User: The target is a DUF5615 domain-containing protein: MRFLIDECLSPSLVGLAHQNGHDASHVGHLGLGRTPDHLLMPVIIGGDYSFVTNNRRDFLRLYRSVNLHAGLLIILPAAVRAEQLTLFGRAIDAIAAHGGDLTCELLEVDATGAVSISPFPPMPQP

The starting nanobody, numbered sequentially like the target, is: EVQLVESGGGVVQPGGSLRLSCAASGFTVSTNTLYWYRQAAGIERELIARIDRTGITGYVDSVKGRFTISRDNSENTMYLQMNSLRAEDTGLYYCAKRDEKDIGPDNFIWGQGTLVTVSS

In silico complex, binder last:
Amino acid sequence: MRFLIDECLSPSLVGLAHQNGHDASHVGHLGLGRTPDHLLMPVIIGGDYSFVTNNRRDFLRLYRSVNLHAGLLIILPAAVRAEQLTLFGRAIDAIAAHGGDLTCELLEVDATGAVSISPFPPMPQP
Amino acid sequence: EVQLVESGGGVVQPGGSLRLSCAASGFTVSTNTLYWYRQAAGIERELIARIDRTGITGYVDSVKGRFTISRDNSENTMYLQMNSLRAEDTGLYYCAKRDEKDIGPDNFIWGQGTLVTVSS
């Protein structure tokens, strides 16, 4: 996968993705630090990135209008660097078990490290 | 050298069908994420479909249910089956892959494109 790590998360997540055979970058490494979230969306979608963030509310709102994306990954706020590495590692493992892709899906890692994966935007059916 | 060659474009009436091919060389289609883009005159290229390394497919809403992306690993070729074509589907159709040497947002390797014209 092609991960893009939000600027509020540690750049060390890039190394963990590489160790697991994925491509990855960080918003700061692309020179996009301090970019407003809505202006970052064309870069995320145009680059076909699987985006990793702790800003659940803002990015769920922004992704709601996106009809094709490579996945949104939410890591809980307040995780320190070591916790971020642990949670992202569990996300990577869950992606592999899920089929190796998050096309039009939301991955969330909760405080216990449990991973959920679901369609996003939500499918319009019961 | 990595190359992508599109074929199968043509002139078709509304409601018709076309099957586009993207022949790949220099890489294996089964281990790469591949894309179909289209470009109408005077407009930027738009992503319309993708197929990932595991064979999972995605479509933009404007083509969902009408277009089907697929691949044949034995022929090292990706396809786009286009059904129920509309005038607004007219344009140049490109297949693409990412250049693995660069994680940047604009690191595509493109084919030359194949023209699809939908007109009565």
């Amino acid at each position: 996968m092609r991960f893009l790590i939000d600027e509020c998360l540690s750049p060390s997540l890039v190394g963990l993705a590489h160790q697991n055979g994925h491509d990855a970058s960080h918003v700061g490494h692309l020179g996009l630090g301090r970019t407003p979230d809505h202006l970052l969306m064309p870069v995320i979608i145009g680059g076909d990135y699987s985006f990793v963030t702790n800003n659940r509310r803002d990015f769920l709102r922004l992704y709601r209008s996106v009809n094709l994306h490579a996945g949104l990954l939410i890591i809980l706020p307040a995780a320190v660097r070591a916790e971020q590495l642990t949670l992202f590692g569990r996300a990577i493992d869950a992606i592999a078990a899920h089929g190796g892709d998050l096309t039009c899906e939301l991955l969330e890692v909760d405080a216990t490290g449990a991973v959920s994966i679901s369609p996003f935007p939500p499918m319009p059916q019961p | 050298e990595v190359q992508l060659v599109e074929s199968g474009g043509g002139v078709v009436q509304p409601g018709g069908s076309l099957r586009l091919s993207c022949a790949a060389s220099g890489f294996t289609v089964s281990t790469n994420t591949l894309y179909w883009y289209r470009q109408a005159a005077g407009i930027e290229r738009e992503l319309i479909a993708r197929i990932d390394r595991t064979g999972i497919t995605g479509y933009v809403d404007s083509v969902k249910g009408r277009f089907t992306i697929s691949r044949d690993n034995s022929e090292n070729t990706m396809y786009l089956q286009m059904n129920s074509l509309r005038a607004e589907d007219t344009g140049l159709y490109y297949c693409a892959k990412r250049d693995e040497k660069d994680i940047g947002p604009d690191n595509f390797i493109w084919g030359q494109g194949t023209l699809v014209t939908v007109s009565s």

Expert: All structures and effects on binding here are a prediction model's presumably reasonable guesses, not measurements.

User: Binder Asn107, in CDR3, only grazes target Arg2. What does N107E do?

Expert: It is predicted to be strongly deleterious. No reliable binding pose emerges, so contacts cannot explain the result.

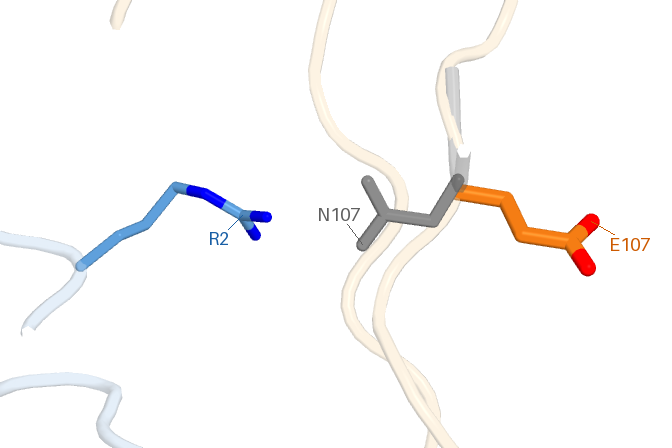
N107E is overlaid on the earlier pose near target Arg2, with the old side chain gray, the new one orange and target residues blue. Dashes in these pictures mark polar contacts in a single prediction; the text counts only contacts that most of the models share.

User: Pro105 in CDR3 rests against target Val43 and Tyr49. What about P105E?

Expert: This design underperforms the starting one in silico. Its pose is uncertain, but a charged, flexible side chain may be a poor replacement for a rigid ring on this hydrophobic patch.

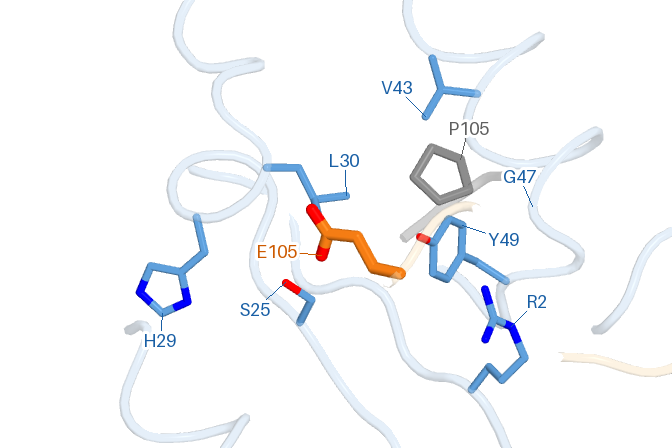
P105E is overlaid on the earlier pose, with target residues including Val43 and Tyr49.

User: Thr54 in CDR2 hardly reaches target Gly99 and Asp101. How does T54R fare?

Expert: It is predicted to bind much more tightly and becomes the best design so far. Arg54 lies against target His98, Gly99 and Asp101, hydrogen-bonds to His98 and forms a salt bridge with Glu105. Its length and positive charge probably suit this acidic region.

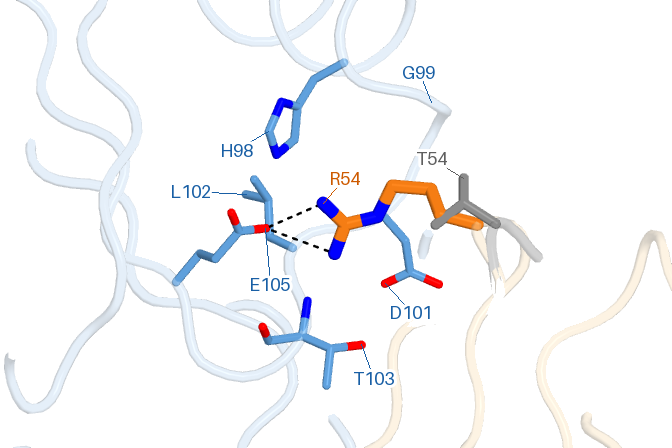
T54R is shown near target His98, Gly99, Asp101 and Glu105, with the old binder overlaid on the new pose.

User: In that design, binder Arg53 hydrogen-bonds to the target's Gly100 backbone and forms a salt bridge with Asp101. What happens with R53F?

Expert: The predicted effect is strongly negative. Phe53 only brushes those residues, and its ring can supply neither polar interaction, which likely explains the drop.

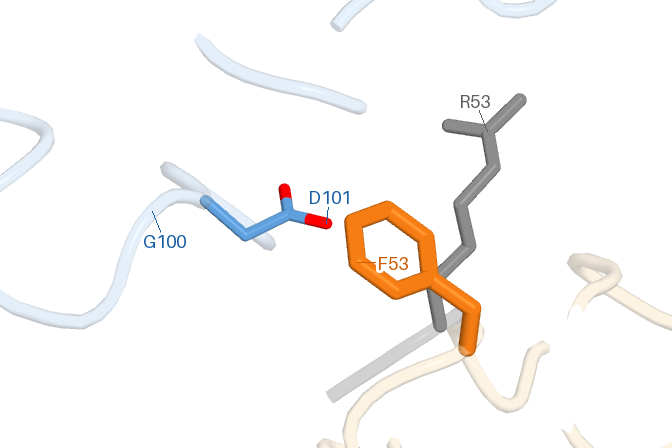
R53F is shown near target Gly100 and Asp101, with the old binder overlaid on the new pose.

User: Gly58 in CDR2 makes faint contact with target Leu68 and Thr103. And G58S?

Expert: It is predicted to bind more weakly than the best design so far. Ser58 meets target Leu68, but the binder's framework loses contacts from Val60 to target Leu68 and from Asp61 to target Asn67. That may be a poor trade.

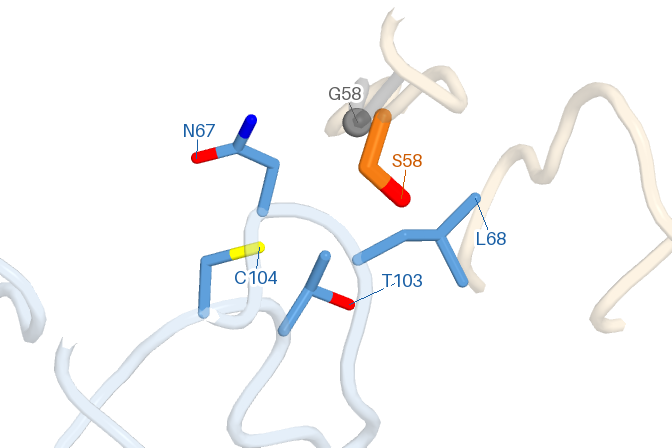
G58S is shown with target Asn67, Leu68, Thr103 and Cys104.

User: Binder Asn107 now skims target Arg2 and Asp23. What does N107G do?

Expert: The substitution is predicted to be beneficial and is carried forward with T54R. Gly107 itself hardly contacts the target, but the backbones of binder Asp99 and Asp102 gain hydrogen bonds to target Arg2. Glycine may let CDR3 settle in a way that asparagine and glutamate do not.

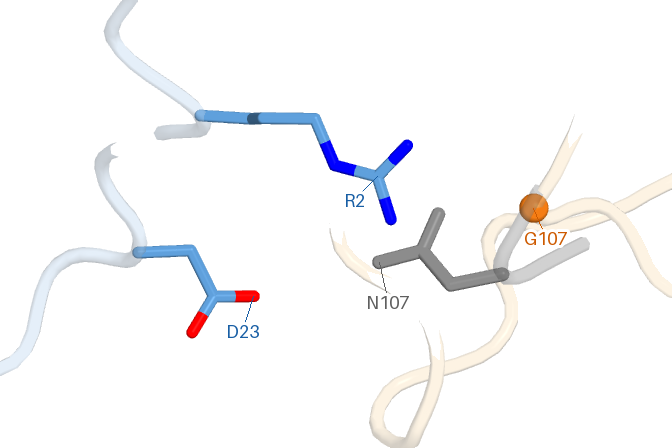
N107G is shown with target Arg2 and Asp23.

User: Binder Arg53 holds target Gly100 and Asp101 through hydrogen bonds and a salt bridge. How about R53W?

Expert: In silico, it greatly underperforms the best design so far. Trp53 finds no lasting contact, and neighbouring binder Asp52 loses its hydrogen bond to target Thr103. As with phenylalanine, aromatic bulk seems no substitute for arginine's charge and hydrogen bonding.

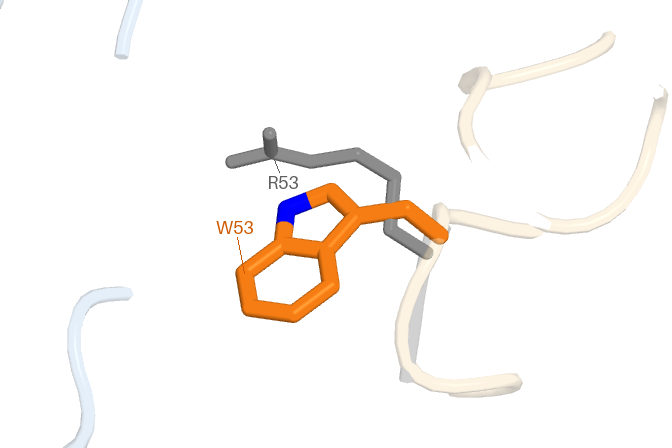
R53W is shown with the old binder overlaid on the new pose and no target residue close enough to draw.

User: Binder Asp52 hydrogen-bonds to target Thr103 and sits against the like-charged target Asp101. What is the effect of D52K?

Expert: Much weaker binding is predicted. Lys52 does form a salt bridge with target Asp101, but the bond to Thr103 disappears, and binder Arg50 and Arg53 lose some of their contacts. Another positive charge among the CDR2 arginines may disturb their arrangement.

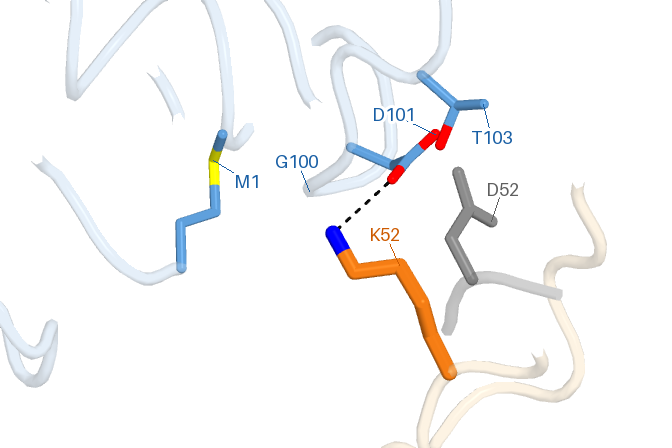
D52K is shown with target Met1, Gly100, Asp101 and Thr103.

User: Binder Gly58 lightly touches target Leu68. How does G58R compare?

Expert: It outperforms the best design so far in silico, so G58R joins T54R and N107G. Arg58 packs against target Leu68 and Cys104, while binder Arg50 gains packing with target Asp48. No salt bridge appears for Arg58, so the benefit may come from a reach that serine lacks.

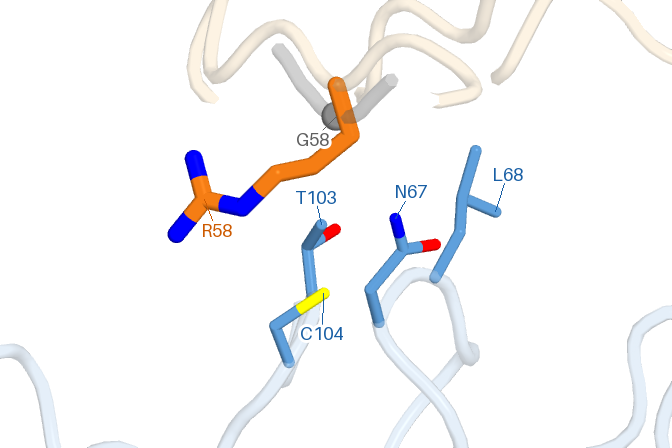
G58R is shown with target Asn67, Leu68, Thr103 and Cys104.

User: Here binder Asp52 lies against target Asp101 and Thr103, still hydrogen-bonded to the latter. What about D52G?

Expert: The predicted effect is large and negative. Gly52 keeps only a trace of contact with target Asp101, and binder Arg53 loses its salt bridge to that residue. Any relief of repulsion is apparently outweighed by losing this bridge and the bond to Thr103.

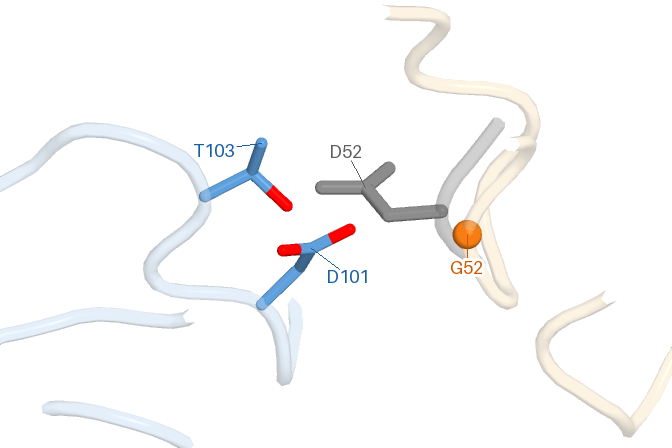
D52G is shown with target Asp101 and Thr103.

User: And D52F, replacing the same aspartate beside target Asp101 and Thr103?

Expert: That is predicted to be highly deleterious. Phe52 contacts target Leu68 and Thr103 without the hydrogen bond, while binder Leu47 loses its packing on target Leu68, and binder Arg50 its packing on target Asp48 and Ala70. The ring may displace more useful contacts than it adds.

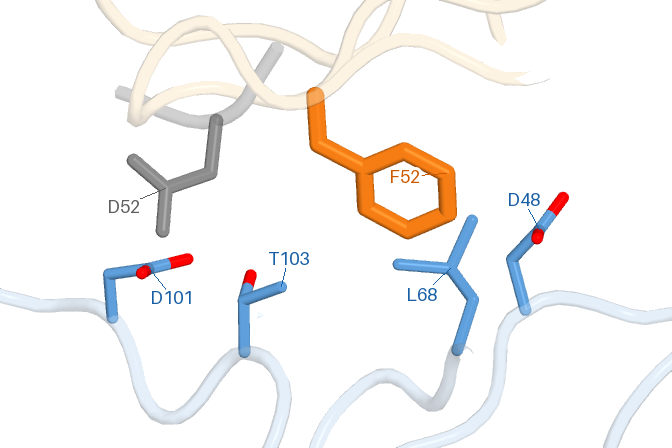
D52F is shown with target Asp48, Leu68, Asp101 and Thr103.

User: Binder Arg54 engages target His98, Gly99, Asp101 and Glu105. What does R54Y do?

Expert: This design is predicted to bind far more weakly. It has no dependable pose to inspect, though tyrosine could not keep the salt bridge to target Glu105, a plausible cause.

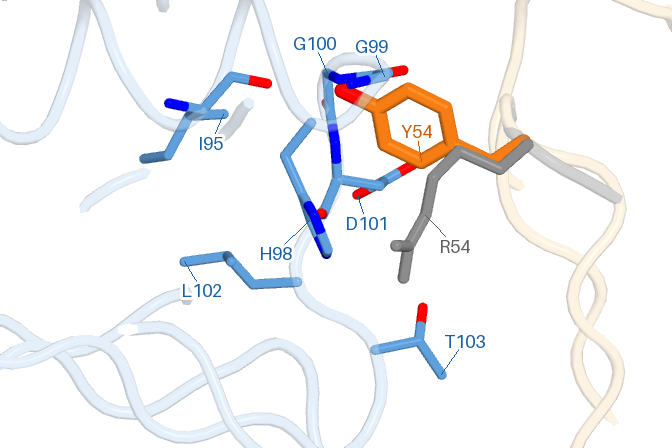
R54Y is overlaid on the earlier pose, with target residues including His98, Gly99 and Asp101.

User: Binder Pro105 sits on target Val43. How does P105N fare?

Expert: It underperforms by a wide margin in silico. Asn105 makes no stable contact, binder Asp102 loses its backbone bond to target Arg2, and binder Ile103 no longer packs against target Arg2 and Asp23. Together with P105E, this suggests that proline both covers a nonpolar spot and shapes the loop.

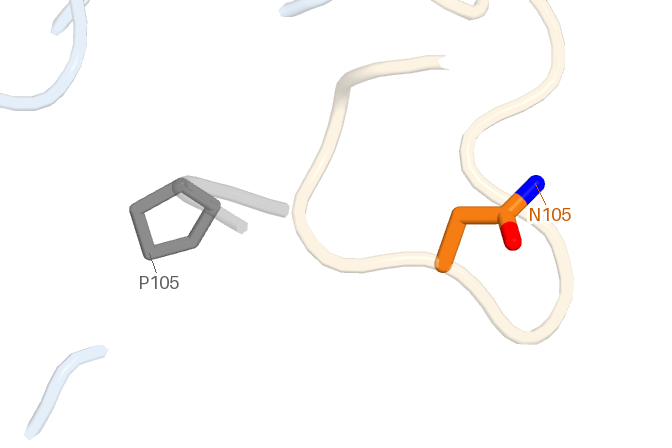
P105N is shown with the old binder overlaid on the new pose and no target residue near enough to draw.

User: Tyr35 in CDR1 packs against target Asp48 and hydrogen-bonds to it. What happens with Y35Q?

Expert: It is predicted to be roughly neutral and is not carried forward. Gln35 scarcely reaches Asp48. Binder Arg53 loses its salt bridge to target Asp101, but binder Thr33 and Arg50 gain polar contacts with that residue, which may compensate.

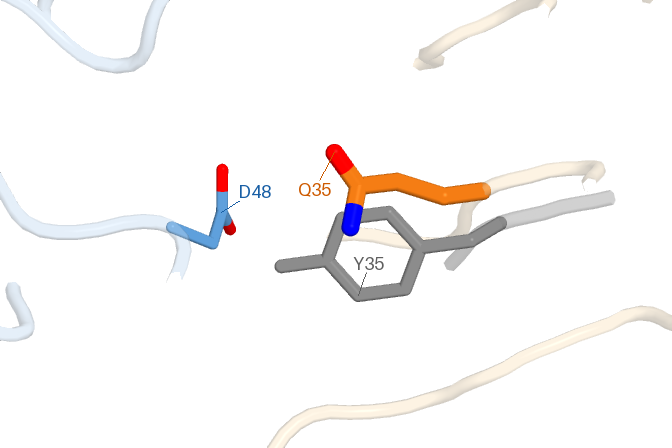
Y35Q is shown with target Asp48.

User: What if Y35T replaces that tyrosine on target Asp48 instead?

Expert: Predicted binding is about unchanged, and Tyr35 stays. Thr35 makes only marginal contact with Asp48, and binder Thr33 and Arg50 again take up target Asp101 as binder Arg53 loses its bonds there. The interface seems able to rearrange around a smaller polar residue.

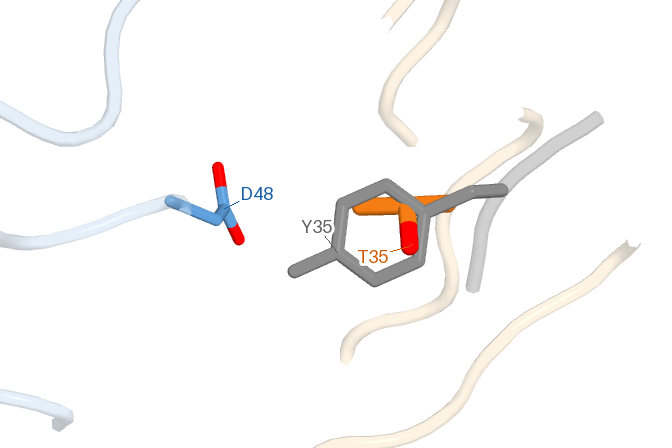
Y35T is shown with target Asp48.

User: Binder Asp52 has its hydrogen bond to target Thr103 and its charge close to target Asp101. What does D52N do?

Expert: The predicted effect is strongly negative. No trustworthy pose emerges, so contacts offer no explanation. Since asparagine is similar in size and can still hydrogen-bond, the negative charge itself may matter, perhaps by organizing the nearby binder arginines. That would also fit the lysine, glycine and phenylalanine designs.

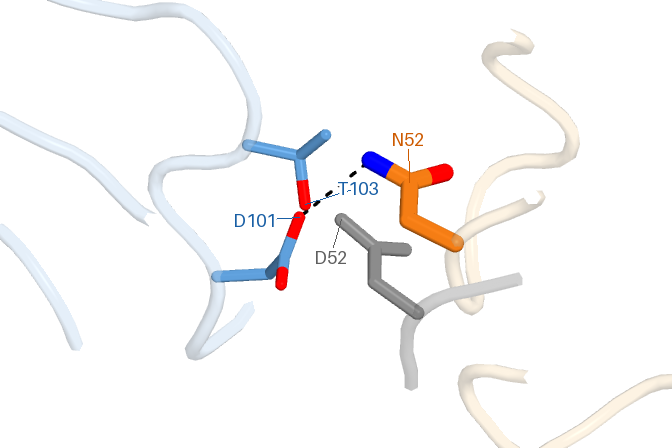
D52N is shown with target Asp101 and Thr103.

User: Which design is best overall, and what does this target want from a binder?

Expert: The best carries T54R, G58R and N107G and is predicted to bind much more tightly than the start, with a confidently modelled interface: EVQLVESGGGVVQPGGSLRLSCAASGFTVSTNTLYWYRQAAGIERELIARIDRRGITRYVDSVKGRFTISRDNSENTMYLQMNSLRAEDTGLYYCAKRDEKDIGPDGFIWGQGTLVTVSS

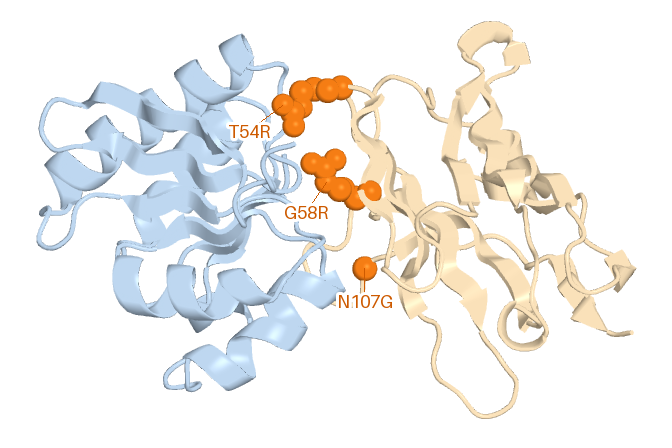
The whole final complex shows the target in pale blue and the binder in pale orange, with side chains that differ from the start as orange spheres.

The predictions favor an arginine-rich CDR2 facing the target's acidic residues: binder Arg50, Arg53 and Arg54 pair with target Asp48, Asp101 and Glu105, respectively. They also favor aspartate at binder position 52, bonded to target Thr103, and arginine's long side chain at 58, against target Leu68 and Cys104.

In CDR3, they favor proline at 105 on target Val43 and glycine at 107. That loop packs through Ile103 and offers backbone hydrogen bonds to target Arg2 and Tyr49. Binder position 35 is more tolerant, accepting glutamine or threonine.

They disfavor aromatic replacements for binder Arg53 and Arg54, polar replacements for Pro105, serine at 58, glutamate at 107, and removing Asp52 merely because it sits near a like charge.